The starting design is a 116-residue nanobody that lies against a largely helical surface of a bacterial HEAT repeat domain-containing protein. Every structure and outcome here comes from computation, and none has been measured.

Target sequence: MSETLRSVLIRRRKSEMVEFMDSHPESFDQAIKLALENEENLSWRATWLVAGVMEKDDQRVRPFIQKIIEVLPDRDDGHQRELLKILLKMELDEDFESLLFDISVTLWEQVRKQSSVRYYAFQGMMKVVEKYPELKNEVLSLAQPHFVNTLSPGVRKGVLKSINELTSQNLS

Starting nanobody: QLQLVESGGGLVQAGGSMRLSCAASGSISTSIIGWHRQAPGKQRELVAAIGFLRTYYDDSVKGRFTISRDNTKNTVYLQMNSLKVEDTAVYYCARINVVRNRADYWGQGTQVTVSS

A model of the two together, with the target as the first chain:
């Protein structure tokens, strides 16, 4: 290995970053640690890489779930989006599910926040409602036009699809 | 084990102000913390809660009470303004679990008495 993970994150295109991680799986732990930092542009790209190459319920990520949650509120939109994507791929216990729901509602309610972040925030709420259907009415109240009308057209279409799926569920 | 300790209660005249503190034994940056109160002969009721940046207030205290958090001090505050005699109660803080709809790690409480 002649090039470091940090150099790859700074200098390379996204496809090259993925190729690097495929060839150097031992660098995954360093990528997570960089993702949890707040270095301008670098930490966001590290988080994107982790979110993209990790497996569903990746055990290498599990020790970092609490820290991901702790740092998420204080990061820029792009970084928050990628941290949410990591959490969405993980199986979470009840305490972390409660926190994911709170984080998700908090980001979703910020009607001026970047639409891509609000999309994954909405998906965070949906993930929790799937397991705890009694929260369905809370999510539906957050789907009012005030919250939805500020989304970009593509994101709005995706969110409305999720709302329709939620309202058409036949649970008895 | 998380421990929560309330302080800042006492006697205050109606119309006055008071700030309660809820000090935690460890990090509460990822916790949802609520202030509850129990008036004599009544059930304990949630007064305000704070998650990340979201806050909740009971209708009886909206506009008068403000909940806040200082994660560097592991402390949650309840600023109570324009106090009324009916605000007289023992005030408790606790951690709230949204998905289970219940509270735990209750503190021992701090008395707030509002005199006319």

Numbering runs sequentially along each chain, with no antibody scheme. In the binder's CDR1, T30 rests on target I69, E70 and L99, and I32 meets target D102. In CDR2, F52 lies against target I69, P73 and I103, L53 touches target T106, and R54 forms a salt bridge with target E109. In CDR3, R95 and R100 pair with target D95 and E94 respectively, while V98 and V99 sit around target S98. Each variant is compared with the baseline, the best design up to that point.

The first variant, S29Y/T30L, enlarges two CDR1 residues: S29, which only grazes target E70, and T30, on target I69, E70 and L99. The calculation disfavors it and gives no reliable pose. Crowding against the helix is plausible, but neither change can be blamed alone.

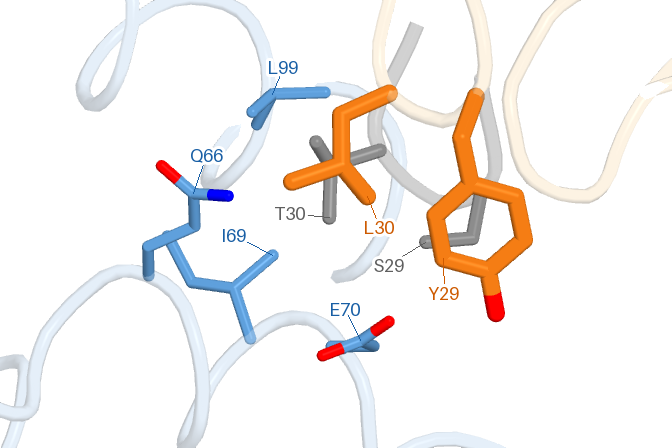
S29Y/T30L near target Q66, I69, E70 and L99, with old side chains in gray, new ones in orange and target residues in blue. Each close-up shows one of several predicted models, with close polar atoms joined by dashes; a bond that most other predictions lack is treated as absent in the text.

T30V alone replaces the threonine hydroxyl with a methyl group, next to target I69, E70 and L99. This variant is favored and becomes the baseline. V30 touches target Q66, E70 and L99, and in CDR3, V98 gains contact with target F101 and V99 with target L135. Valine keeps threonine's size and branching, so the likely benefit is a less polar surface against the leucine and the carbon stems of its neighbors.

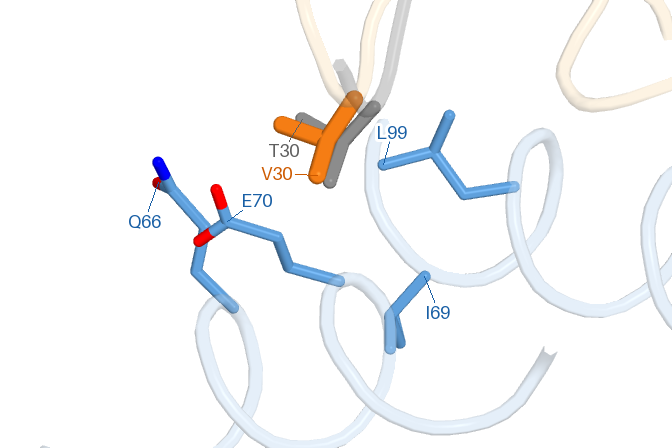
T30V with target Q66, I69, E70 and L99.

G51Y/V99P alters a CDR2 glycine that scarcely reaches target D102 and a CDR3 valine lying among target E97, S98, Y132 and L135. The pair is disfavored. With no dependable pose, the cause stays open: tyrosine may need space that glycine does not, or proline may distort CDR3.

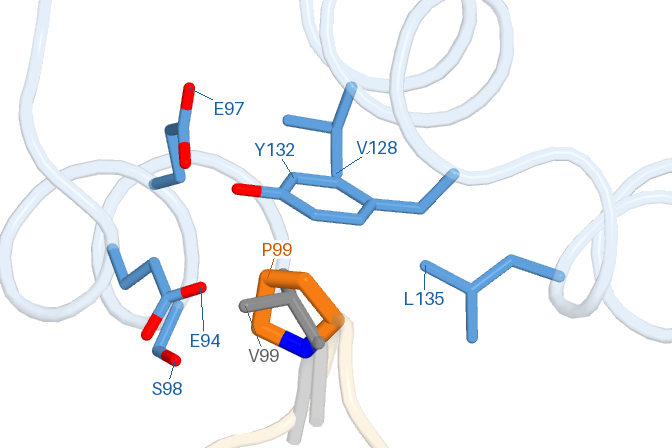
V99P with target E94, E97, S98, V128, Y132 and L135.

V98P changes a binder residue that makes a backbone hydrogen bond to target S98 and leans on target F101. The calculation strongly disfavors it, and the nanobody cannot be placed with confidence. Proline lacks an amide hydrogen and restricts backbone angles, so it probably disrupts the hydrogen bond or the loop shape supporting it.

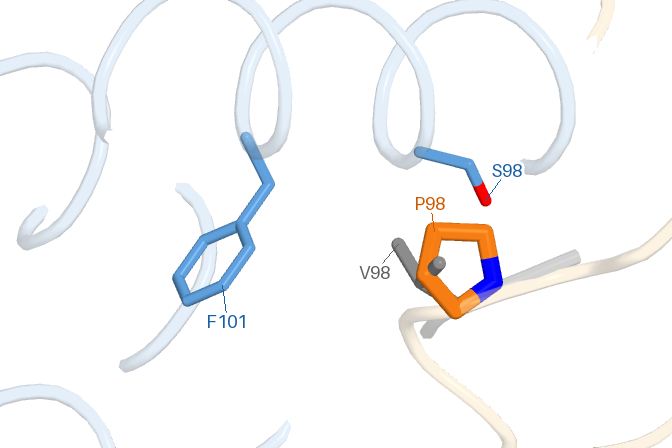
V98P with target S98 and F101.

V30T/V98P combines that proline, beside target S98 and F101, with a return to threonine where V30 meets target Q66, E70 and L99. This too is strongly disfavored and has no trustworthy pose. The proline alone could account for the result, so it says little about position 30.

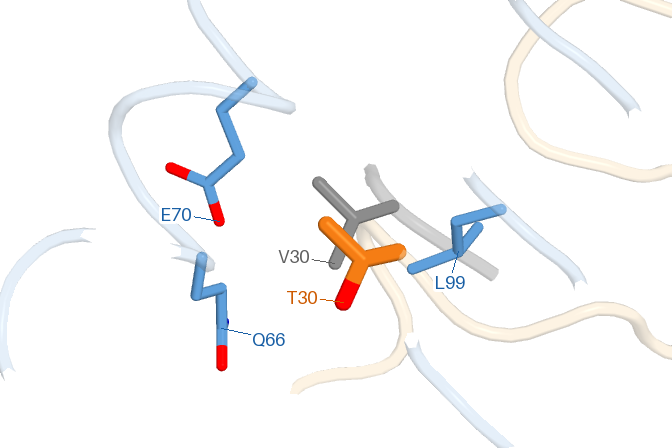
V30T with target Q66, E70 and L99.

In CDR2, G51K/L53T puts lysine at the glycine that brushes target D102 and shortens the leucine resting on target T106. The variant is strongly disfavored, and its contacts cannot be read reliably. Lysine near aspartate looks attractive, but a salt bridge needs room and suitable geometry. The loop may depend on glycine's small size or flexibility, although the polar threonine could also be responsible.

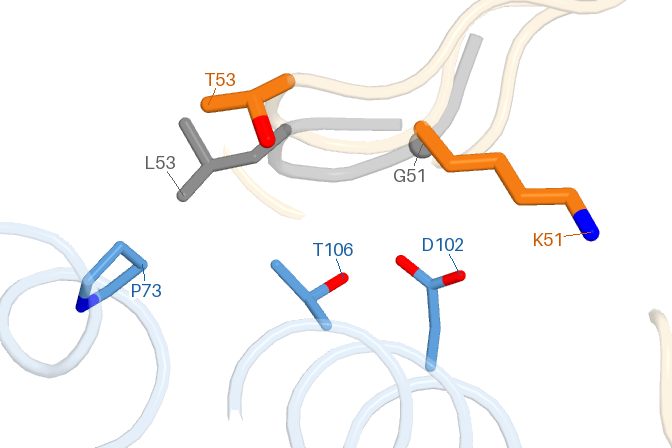
G51K/L53T with target P73, D102 and T106.

G51A/R100G adds just a methyl group near target D102 and removes an arginine that touches target Y132 and forms a salt bridge with target E94. The calculation disfavors the combination, again without a clear pose. Losing the charge pair is a reasonable explanation. Every replacement of G51 has also fared poorly, but always alongside another change.

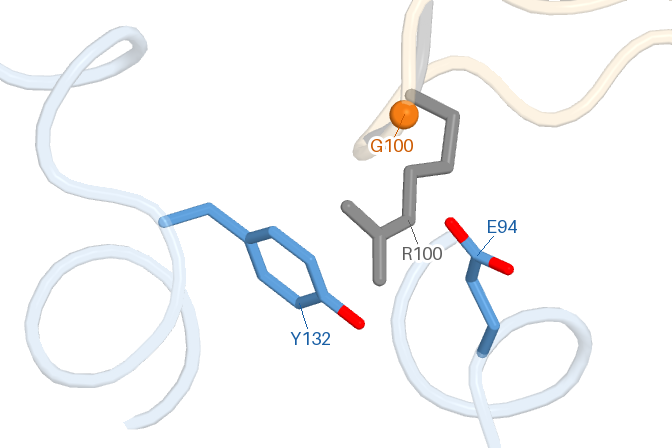
R100G with target E94 and Y132.

V30L/L53Q lengthens the side chain facing target Q66, E70 and L99 and makes the one on target T106 polar. It is disfavored, so the T30V design remains the baseline. No convincing pose emerges. Both variants containing L30 have lost ground, which suggests limited room there, though glutamine may also serve less well than a nonpolar residue at position 53.

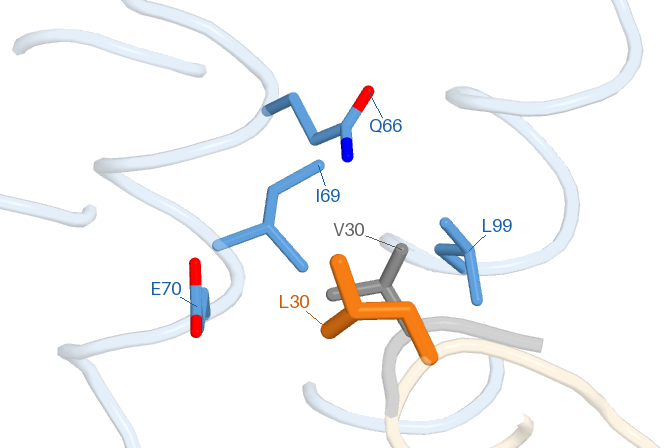
V30L with target Q66, I69, E70 and L99.

I28L/N97Y changes a CDR1 isoleucine with no consistent target contact and a CDR3 asparagine that touches target E94 and hydrogen bonds to target D95. The calculation favors this pair, and both changes enter the baseline. L28 still has no steady partner, while Y97 lies against target E94 without the hydrogen bond.

Elsewhere, binder L53 gains contact with target I103 and a backbone hydrogen bond to target D102, and binder R54 trades packing on target T106 for D102. Binder S29 loses a hydrogen bond to target E70, and binder I32 loses touch with target D102. The nanobody may have settled a little differently, but the local contacts do not explain the gain.

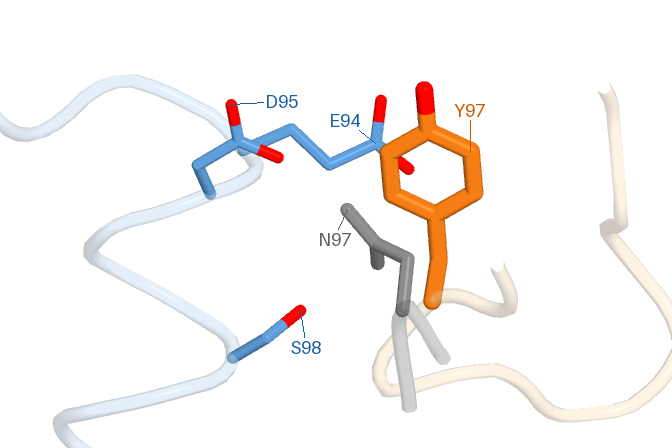
N97Y with target E94, D95 and S98.

F52I/Y97N restores the asparagine beside target E94 and replaces a phenylalanine that covers target I69, E70, P73 and I103 and has a backbone hydrogen bond to target D102. The variant is favored and is carried forward. I52 sits among target I69, P73, L99 and I103, and N97 hydrogen bonds to target E94.

Binder S29 now rests on and hydrogen bonds to target E70, and binder V30 shifts from target L99 to I69. Binder L53 and R54 give up the contacts they had just gained with target D102. A branched aliphatic side chain may fit this hydrophobic patch better than a flat ring, but its effect cannot be separated from that of the asparagine.

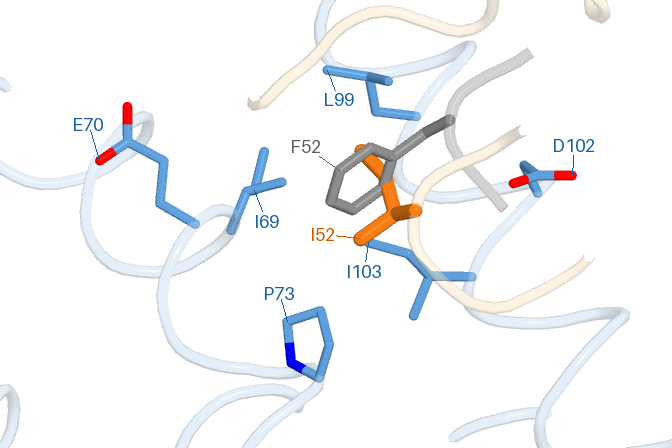
F52I with target I69, E70, P73, L99, D102 and I103.

V98P is now applied to this baseline, where the valine touches target S98 and F101 and keeps its backbone hydrogen bond to that serine. Once more it is strongly disfavored, with no reliable placement. The same result in a second background supports the inference that this stretch of CDR3 cannot accommodate proline.

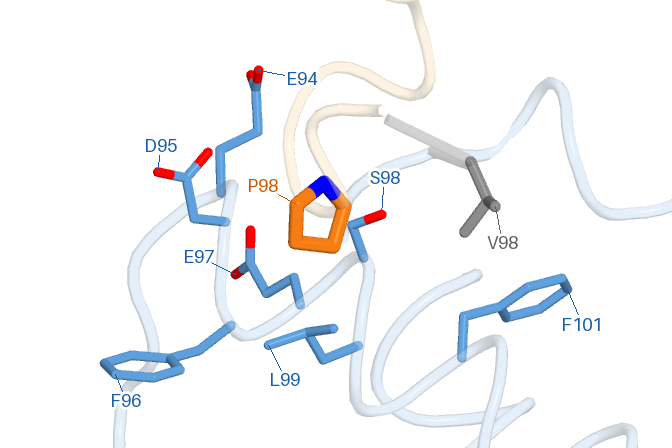
V98P laid onto the earlier design's pose, with target residues E94 through L99 and F101.

S29T adds a methyl group to the binder serine that contacts and hydrogen bonds to target E70. The calculation strongly disfavors the change and offers no firm pose to explain it. Threonine keeps the hydroxyl, but its branch may crowd the site or turn that hydroxyl away. Even a conservative substitution can carry a large predicted cost.

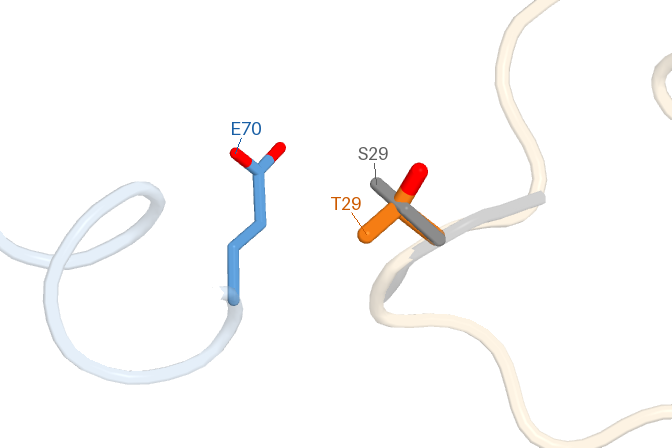
S29T laid onto the earlier design's pose, with target E70.

L53V/R100K trims a leucine that now reaches target P73, I103, T106 and L107. It also exchanges an arginine that touches target Y132 and forms salt bridges with target E94 and E134. This variant is favored and becomes the baseline. V53 keeps target P73 and T106, while K100 keeps target Y132 and the salt bridge to E94.

Binder N97 gains a hydrogen bond to the backbone of target E94, and binder V99 gains contact with target E97. Binder I52 loses target I69, and binder R54 loses a salt bridge to target D102 and a hydrogen bond to target T106. The smaller side chains may let the loops settle more comfortably, but the contacts give no clear reason, and neither change is tested alone.

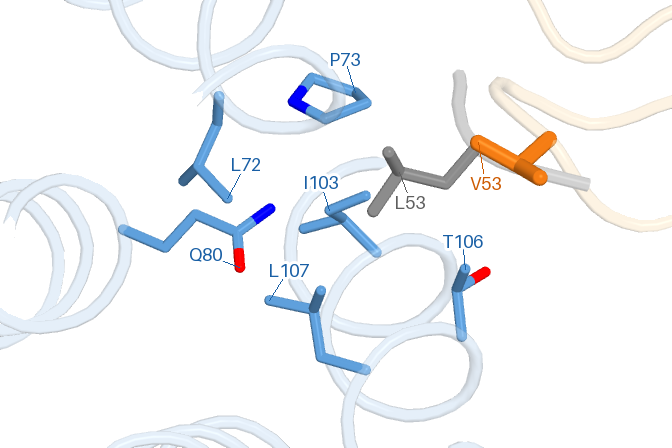
L53V with target L72, P73, Q80, I103, T106 and L107.

V30E/R54L puts a carboxylate where valine meets target Q66, I69 and E70, and removes the charge from a residue that lies on target V105 and T106 and pairs with target E109. The calculation strongly disfavors it and finds no secure pose. Electrostatics could explain either half: E30 may repel target E70, and L54 cannot form the salt bridge.

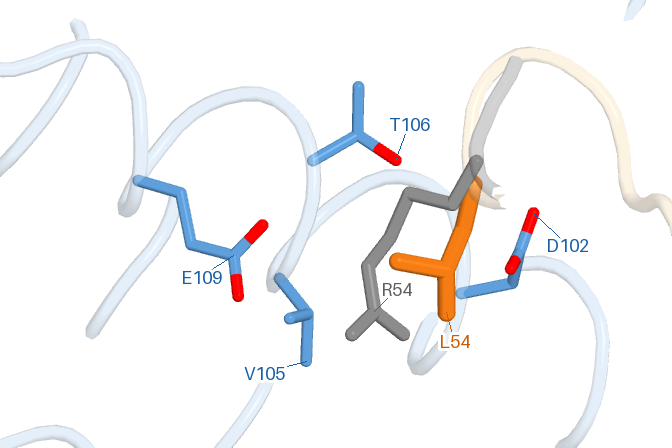
R54L laid onto the earlier design's pose, with target D102, V105, T106 and E109.

V30G/I52F removes the side chain facing target Q66, I69 and E70. It also restores the ring where I52 touches target P73, L99 and I103 and, in this baseline, makes a backbone hydrogen bond to target D102. The pair is strongly disfavored, leaving no dependable contacts to inspect. Earlier baselines accommodate F52, so lost packing or added flexibility at G30 is a plausible cause, though an unproven one.

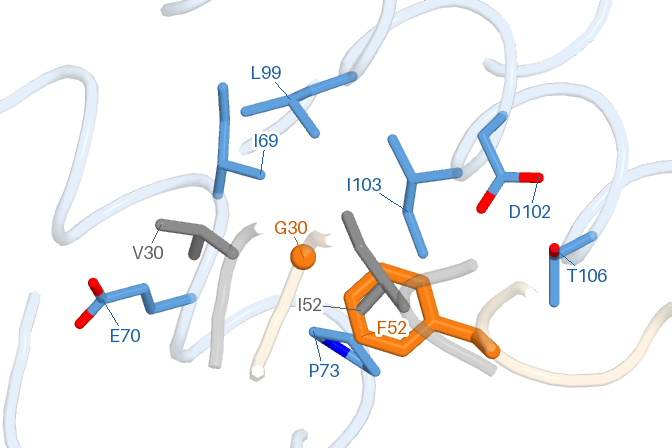
V30G/I52F with target I69, E70, P73, L99, D102, I103 and T106.

The best design overall is the baseline reached with L53V/R100K, which differs from the start by I28L/T30V/F52I/L53V/R100K. The calculation strongly favors it over the starting nanobody, and its predicted interface is moderately confident.

Final nanobody: QLQLVESGGGLVQAGGSMRLSCAASGSLSVSIIGWHRQAPGKQRELVAAIGIVRTYYDDSVKGRFTISRDNTKNTVYLQMNSLKVEDTAVYYCARINVVKNRADYWGQGTQVTVSS

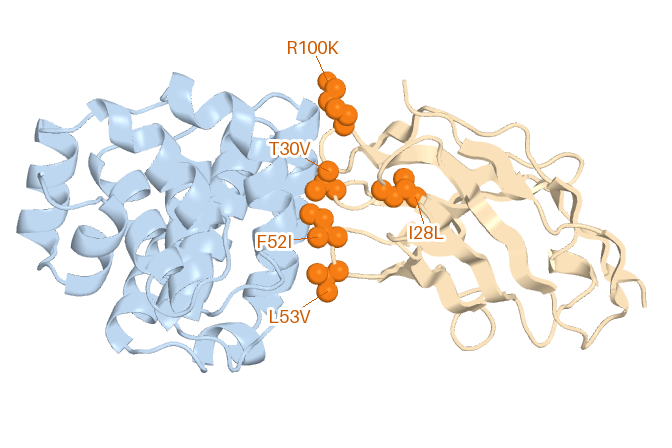
The whole final complex, with the target in pale blue, the binder in pale orange and side chains that differ from the start as orange spheres.

Against this target, the predictions favor compact nonpolar side chains on the helices, with polar and positive partners for the surrounding acids. The clearest evidence is for valine at binder position 30, against target Q66, I69 and E70. Binder I52 and V53 cover the patch formed by target P73, L99, I103 and T106, though each is favored only as part of a pair. Binder V98 and V99 supply the packing around target S98, F101, Y132 and L135.

The favored design also keeps serine at binder position 29 for target E70, asparagine at 97 for the backbone of target E94, and positive charges at 54, 95 and 100 for target E109, D95 and E94 respectively. The predictions argue most directly against proline at 98 and threonine at 29. On the weaker evidence of paired changes, they also discourage replacing G51, putting leucine, glutamate or glycine at 30, making 53 polar, placing proline at 99, or removing the charge at 54 or 100.